# Editing a minibinder against a Solobacterium PTS EIIA protein

The target is the PTS EIIA type-4 domain-containing protein from Solobacterium.

Target sequence: MTQIVLCGHGHYGTSTLESIHMLAGDVDSYSAVDFTKEMDMNQLQAEIEKLLHAFKDETILFVCDIANGTPFKICCMETTMHANVYVLAGVNLAAILETVFGDKDDLHALISTMENVTKESILSYPKK

Starting binder sequence: DPFLTPNQRMLERFLKALRELFGYVDPKMEARLRRAAADPGMSVEAFIQELRKAAMVYRKANPS

In silico complex, binder last:
Amino acid sequence: MTQIVLCGHGHYGTSTLESIHMLAGDVDSYSAVDFTKEMDMNQLQAEIEKLLHAFKDETILFVCDIANGTPFKICCMETTMHANVYVLAGVNLAAILETVFGDKDDLHALISTMENVTKESILSYPKK
Amino acid sequence: DPFLTPNQRMLERFLKALRELFGYVDPKMEARLRRAAADPGMSVEAFIQELRKAAMVYRKANPS
Repeated sequence: MTQIVLCGHGHYGTSTLESIHMLAGDVDSYSAVDFTKEMDMNQLQAEIEKLLHAFKDETILFVCDIANGTPFKICCMETTMHANVYVLAGVNLAAILETVFGDKDDLHALISTMENVTKESILSYPKK
Repeated sequence: DPFLTPNQRMLERFLKALRELFGYVDPKMEARLRRAAADPGMSVEAFIQELRKAAMVYRKANPS
């Protein structure tokens, strides 16, 4: 089973999770870790380690707000030490919502879907 | 590589990630980690903690 962990700056994690609950109801495979301005990097590392322990027998996909930020880099370093950890950054809410009804046991397909939905769901109005 | 231990294989992935994410690998830190990875008394759990400590030094130099 794949656990999706929303991890980003400020309240990206908890706010995104709240939106998922609003739009798709209560789902069990989604959790959040926030990197707020009151935290240092050791505290963020510790929160991530708690989730790694809790989900040690599952696949973990960290979904980060921006590539190359502190949450992203901490999670990426953990992939080198744990075979069950994967990281994706920069996808939008539509992409994350798409995973609620997707097959979370095929991680490559899940990541490809999120990338495609992100690209295809960007729209401006009026049209250019 | 079939001749590498689990800790040594983990270190190669870790060093690759440091180069990709931070652009460099400190030679003194690399040498220390290579000695630790080759130590038959170093458990996987203990080595993970050594890697986490090393990674934090890089993050403190480049906070975001």

All structures and binding effects here are computed predictions, which only experiments could confirm.

## Design 1: L18W

L18W, in the binder's first helix, is predicted to be tolerated, with no real change from the start. Leucine rests against the target's M77, and tryptophan does the same without reaching a new partner. There seems to be room for a larger hydrophobic group but little to gain from it. The starting design remains the reference, the best design so far and the base for further edits.

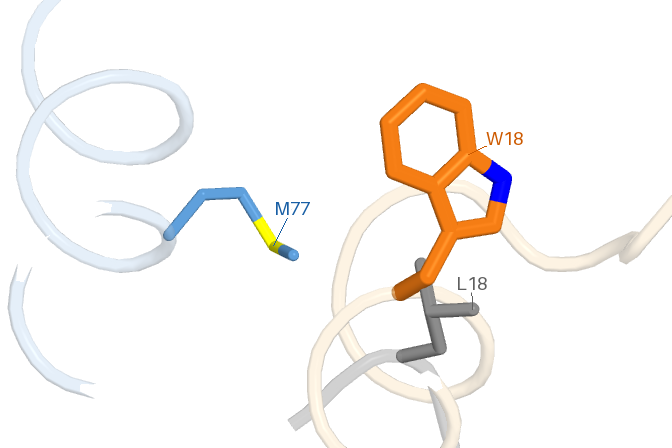
L18W beside target M77, with the old side chain in gray, the new one in orange and the target in blue. Only one of the repeated predictions is pictured each time, with dashes for its possible hydrogen bonds; the text counts only contacts that most of the models share.

## Design 2: A55I

In the third helix, A55I is predicted to be advantageous. Alanine only grazes target M77, whereas isoleucine sits firmly against it, probably burying more of this nonpolar side chain. Binder F22 also reaches that methionine, although binder R59 loses its contacts with target Q45 and I74. A55I is carried forward in the new reference.

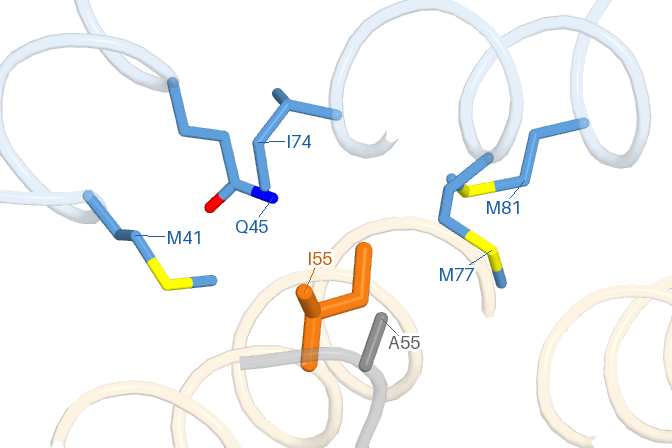
A55I among target M41, Q45, I74, M77 and M81.

## Design 3: R13M+R52L+N62H

The combination R13M+R52L+N62H is predicted to be strongly damaging and is dropped. Binder position 13 loses its hydrogen bond to the backbone of target T80. Position 52 gives up salt bridges to target E49 and E78 and a hydrogen bond to H82, while loop position 62 loses hydrogen bonds to target T70 and K73. These polar losses are a plausible cause, but no single edit can be blamed.

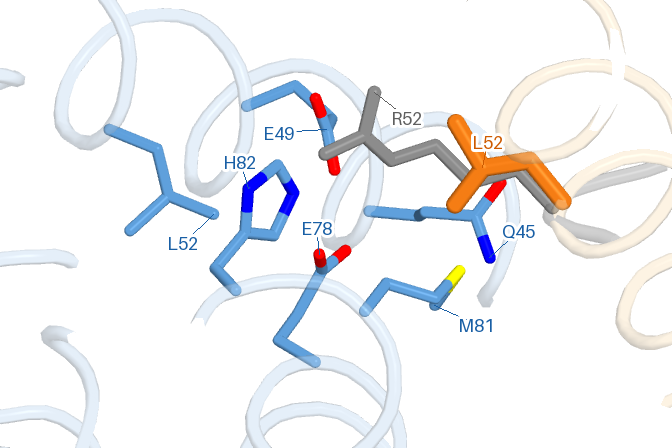
The binder's R52L edit with target Q45, E49, E78, M81 and H82.

## Design 4: R59Y

R59Y is predicted to be tolerated but neutral, so the reference stands. Arginine at this third-helix position forms a salt bridge with target D40 and touches M41. Tyrosine gives up the bridge and lies against target M41, N42, Q45 and I74. The broader contact may roughly repay the lost charge pair.

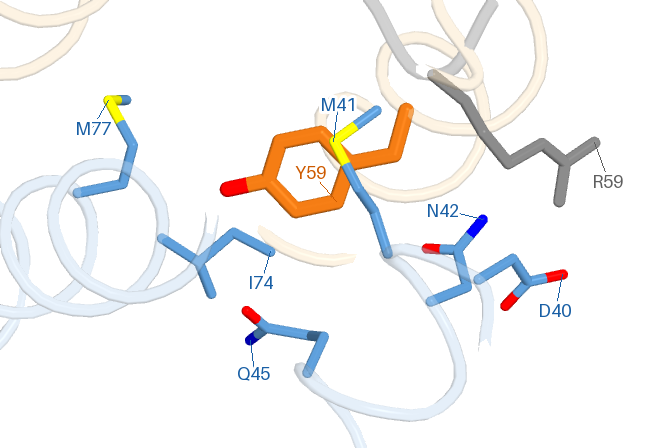
R59Y with target D40, M41, N42, Q45 and I74.

## Design 5: K60E

A damaging effect is predicted for K60E, and the reference keeps its lysine. Neither side chain holds a steady contact with the target, so the effect is probably indirect. The neighboring binder residue R59 loses its salt bridge to target D40, perhaps because the new negative charge competes for the arginine.

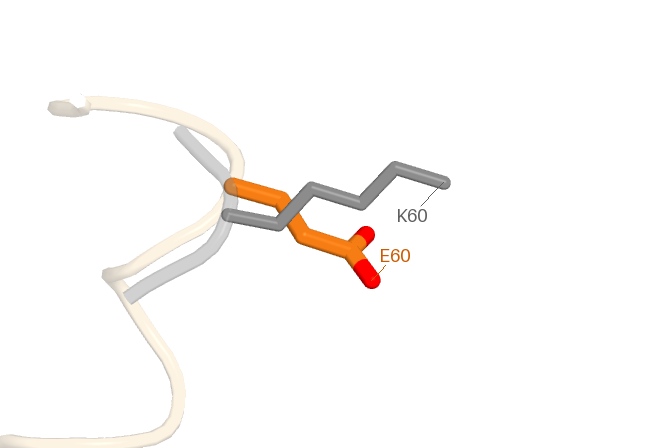
K60E, with no target residue near enough to be drawn.

## Design 6: A17T

A17T, in the first helix, is predicted to be tolerated, leaving the design level with the reference. Threonine keeps alanine's contact with target M77 and also reaches T80. A slightly larger side chain appears to fit, but an added contact need not bring a benefit. The edit is not kept.

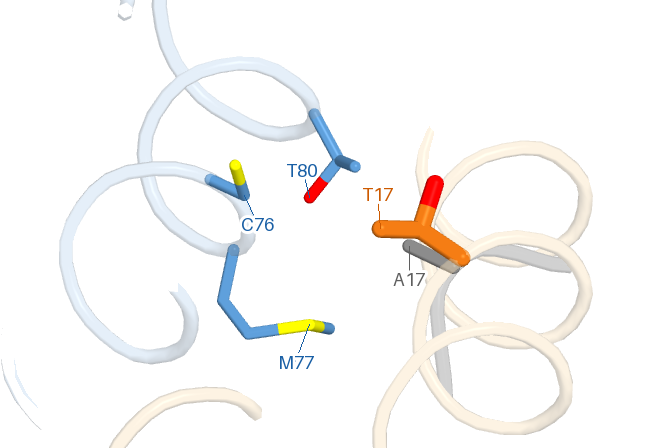
A17T next to target C76, M77 and T80.

## Design 7: F14R

F14R is predicted to be severely damaging and is discarded. The first-helix phenylalanine lies against target M77. Arginine still touches that residue, hydrogen-bonds to its backbone and extends to target T80 and M81, but binder I55 loses its hold on the same M77. The likely cost is a charge placed in a largely nonpolar patch, which the new contacts cannot offset.

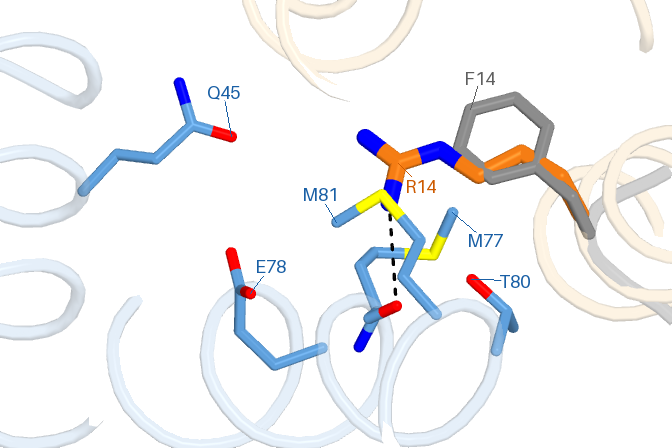
F14R with target M77, E78, T80 and M81.

## Design 8: F14N+F22G+N62H

Taken together, F14N+F22G+N62H is predicted to be highly damaging, and the reference is unchanged. Binder N14 exchanges a ring contact with target M77 for a hydrogen bond to T80. Glycine at position 22 abandons target K73 and M77, and histidine at 62 loses the hydrogen bonds to target T70 and K73. Removing the aromatic rings probably hollows out the interface, though the edits cannot be weighed separately here.

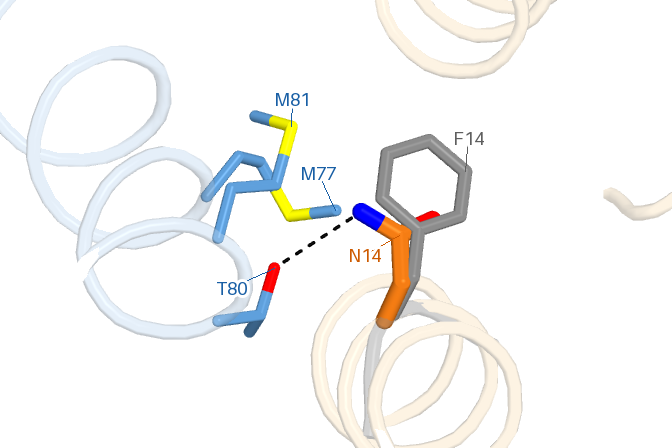
F14N with target M77, T80 and M81.

## Design 9: T5S+R59Y+K60E

T5S+R59Y+K60E is predicted to be tolerated without net gain, so it is not adopted. Binder loop position 5 has no lasting target contact before or after. Binder Y59 again trades the salt bridge with target D40 for a place against M41, N42, Q45 and I74, and binder E60 just brushes target N42. K60E may cost less here because there is no R59 salt bridge left to disturb.

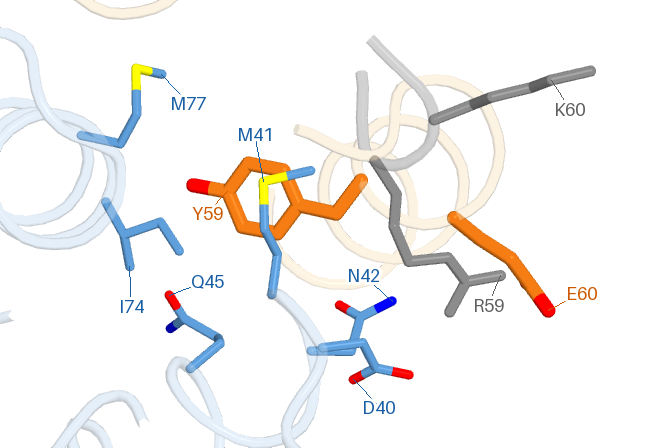
R59Y+K60E with target D40, M41, N42, Q45 and I74.

## Design 10: M10N

The first-helix edit M10N is predicted to be strongly damaging and is set aside. Methionine nestles against target M81, while the shorter, polar asparagine only skims T80. Binder R13 also loses its contact with target T80, including the hydrogen bond to its backbone. This suggests that the methionine both covers a nonpolar spot and helps seat this part of the helix.

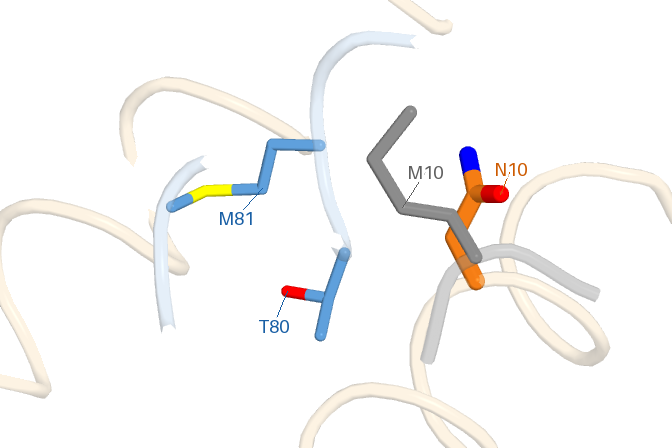
M10N near target T80 and M81.

## Design 11: R52Y

For R52Y, the predicted effect is severely damaging, so arginine stays. Tyrosine hydrogen-bonds to target E78 and H82 and still touches Q45, E49 and M81, but the salt bridges to E49 and E78 vanish. Binder I55 also parts from target M77. The bulky, neutral ring may suit this acidic site poorly and shift the third helix.

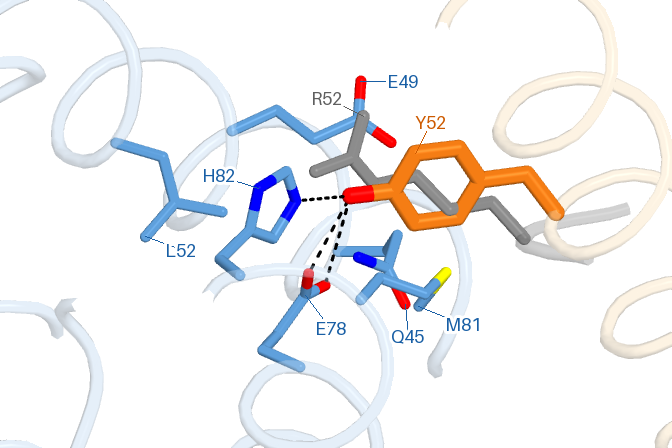
R52Y among target Q45, E49, E78, M81 and H82.

## Design 12: F14W

F14W is predicted to be tolerated, on a par with the reference, and is not carried forward. Tryptophan preserves the contact with target M77 and adds M81, while binder R52 loses touch with that same M81. Set beside F14R, this suggests that position 14 accepts extra bulk when the side chain remains aromatic and uncharged.

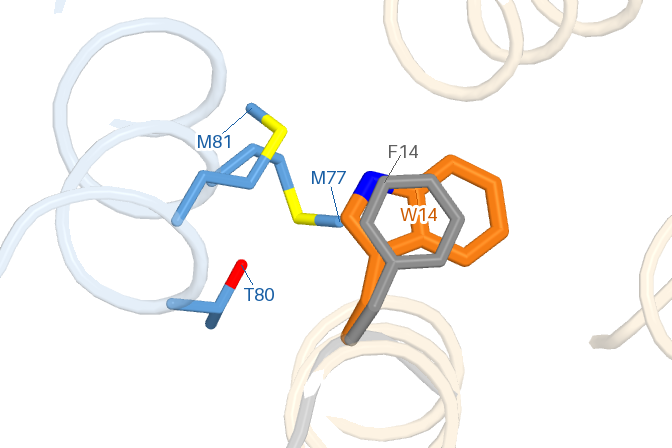
F14W beside target M77, T80 and M81.

## Design 13: F22L

F22L is predicted to be highly damaging and is rejected. Phenylalanine at this first-helix position spans target K73 and M77, but leucine reaches only K73. The salt bridge from binder R59 to target D40 also goes, as does the hydrogen bond from the binder's N62 backbone to target T70. Hydrophobicity alone seems insufficient here, and the ring's reach and flat face probably matter.

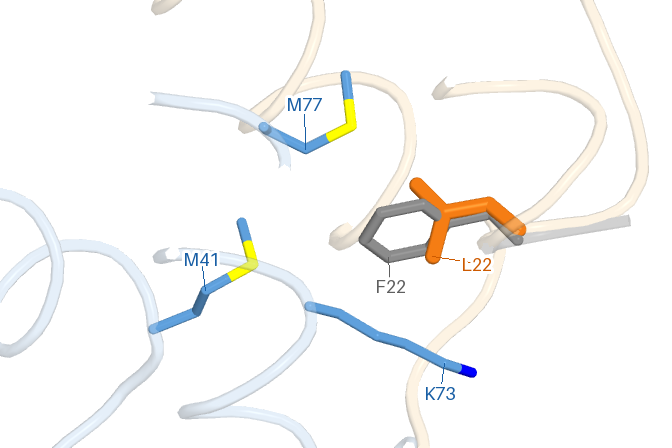
F22L with target M41, K73 and M77.

## Design 14: I55A+R59Y+K60E

I55A+R59Y+K60E is predicted to be advantageous and becomes the reference, with all its edits carried forward. Position 55, alanine once more, lets go of target M77. Binder Y59 leaves the arginine's partners, target D40 and M41, and settles against K73, I74 and M77. Binder E60 only grazes target M41 and N42, while the binder's terminal S64 gains a hydrogen bond to the backbone of target N68 and a contact with G69.

In designs 4 and 9, where isoleucine occupies position 55, the tyrosine does not reach target M77. Positions 55 and 59 are about a helical turn apart, so alanine plausibly frees space for the ring. An edit that helps in one setting can thus stand in the way of another.

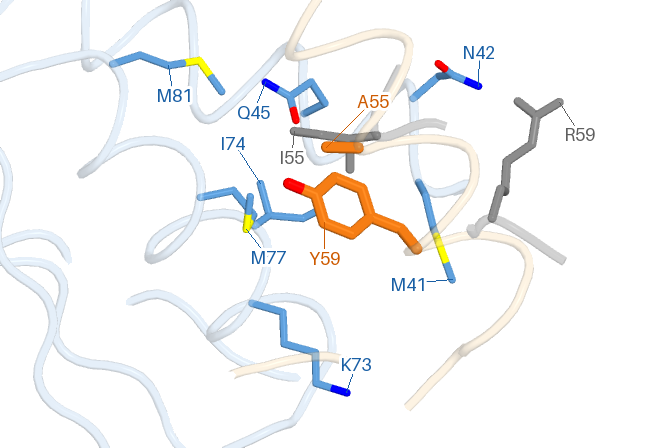
R59Y and I55A with target M41, K73, I74, M77 and M81.

## Design 15: F22Q

Against the new reference, F22Q is predicted to be damaging and is not retained. Glutamine touches target K73 just as phenylalanine does, so the direct contacts do not explain the result, although binder S64 slips away from target G69. As with F22L, the outcome is consistent with a preference for an aromatic ring.

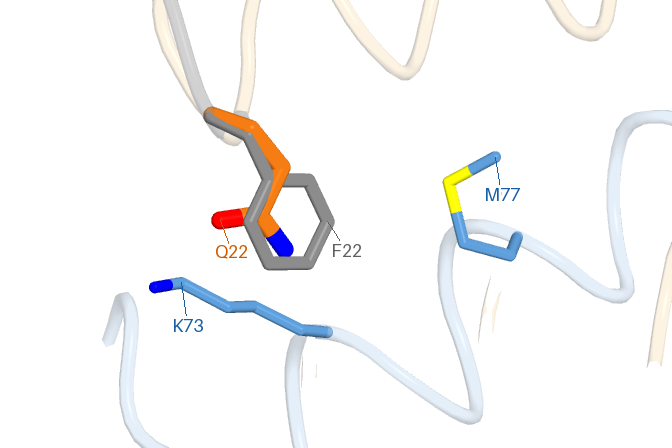
F22Q beside target K73 and M77.

## Design 16: Y59R

The reversion Y59R is predicted to be strongly damaging, so tyrosine stays. Arginine touches target M41 and I74 and hydrogen-bonds to Q45, but leaves K73 and M77. Binder S64 also loosens its grip on the target's N68 to T70 stretch. This single edit isolates the importance of tyrosine when the binder carries A55 and E60, probably as a cover for the nonpolar surface around target M77.

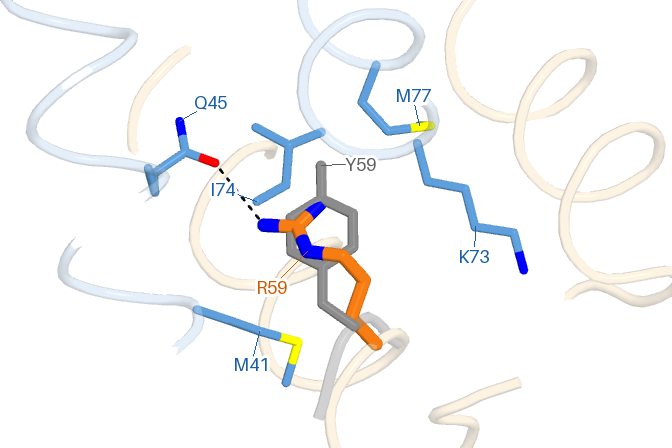
Y59R with target M41, Q45, K73, I74 and M77.

## Design 17: R52H

R52H is predicted to be tolerated, with no clear difference, and the reference keeps arginine. Histidine loses the salt bridges and the hydrogen bond to target H82, yet hydrogen-bonds to E78 and fits against Q45, E49 and M81. The bridges therefore seem dispensable in this setting. Tyrosine also bonds to target E78, so histidine's compactness may be what distinguishes it, though the two edits are made on different references.

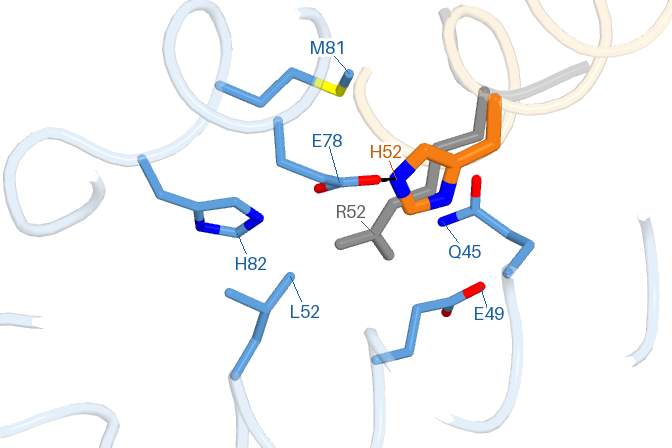
R52H among target Q45, E49, E78, M81 and H82.

## Design 18: M10F

M10F is predicted to be damaging and is left out. Both side chains lean on target M81, and the contacts offer no explanation. Considered with M10N, the result suggests that this site prefers a side chain that is both nonpolar and flexible.

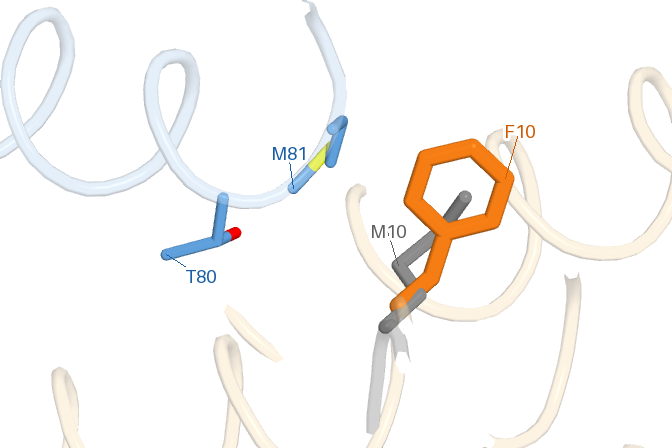
M10F near target T80 and M81.

## The final design: R59Y+K60E

Design 14 is the best overall and is predicted to be far better than the start. Because A55I is undone, it differs from the starting binder only by R59Y+K60E. Its interface is modelled with confidence.

Final binder sequence: DPFLTPNQRMLERFLKALRELFGYVDPKMEARLRRAAADPGMSVEAFIQELRKAAMVYYEANPS

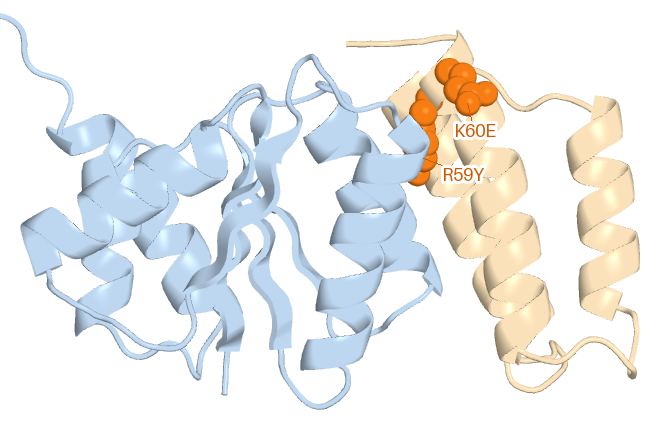
The whole final complex, with the target in pale blue, the binder in pale orange and the side chains changed by R59Y+K60E as orange spheres.

## What this target wants from a binder

The predictions favor a nonpolar cover over target M77 and M81, supplied by binder M10, F14, A17, L18 and L21 in the first helix and I48, L51 and Y59 in the third. Of the side chains tried, methionine suits position 10, an aromatic ring suits 14, and phenylalanine suits 22, against target K73. Positions 17 and 18 accept somewhat larger residues without benefit. Tyrosine at 59 does best with a small alanine at 55, whereas E60 has no demonstrated benefit of its own.

Around this core, the predictions favor polar partners: arginine or histidine at binder position 52 facing target E49 and E78, with binder R13 bonded to the backbone of target T80 and binder S64 held near target H9, N68 and T70. They disfavor a positive charge at 14, asparagine or phenylalanine at 10, loss of the ring at 22, tyrosine at 52, and a return to arginine at 59 once A55 and E60 are in place.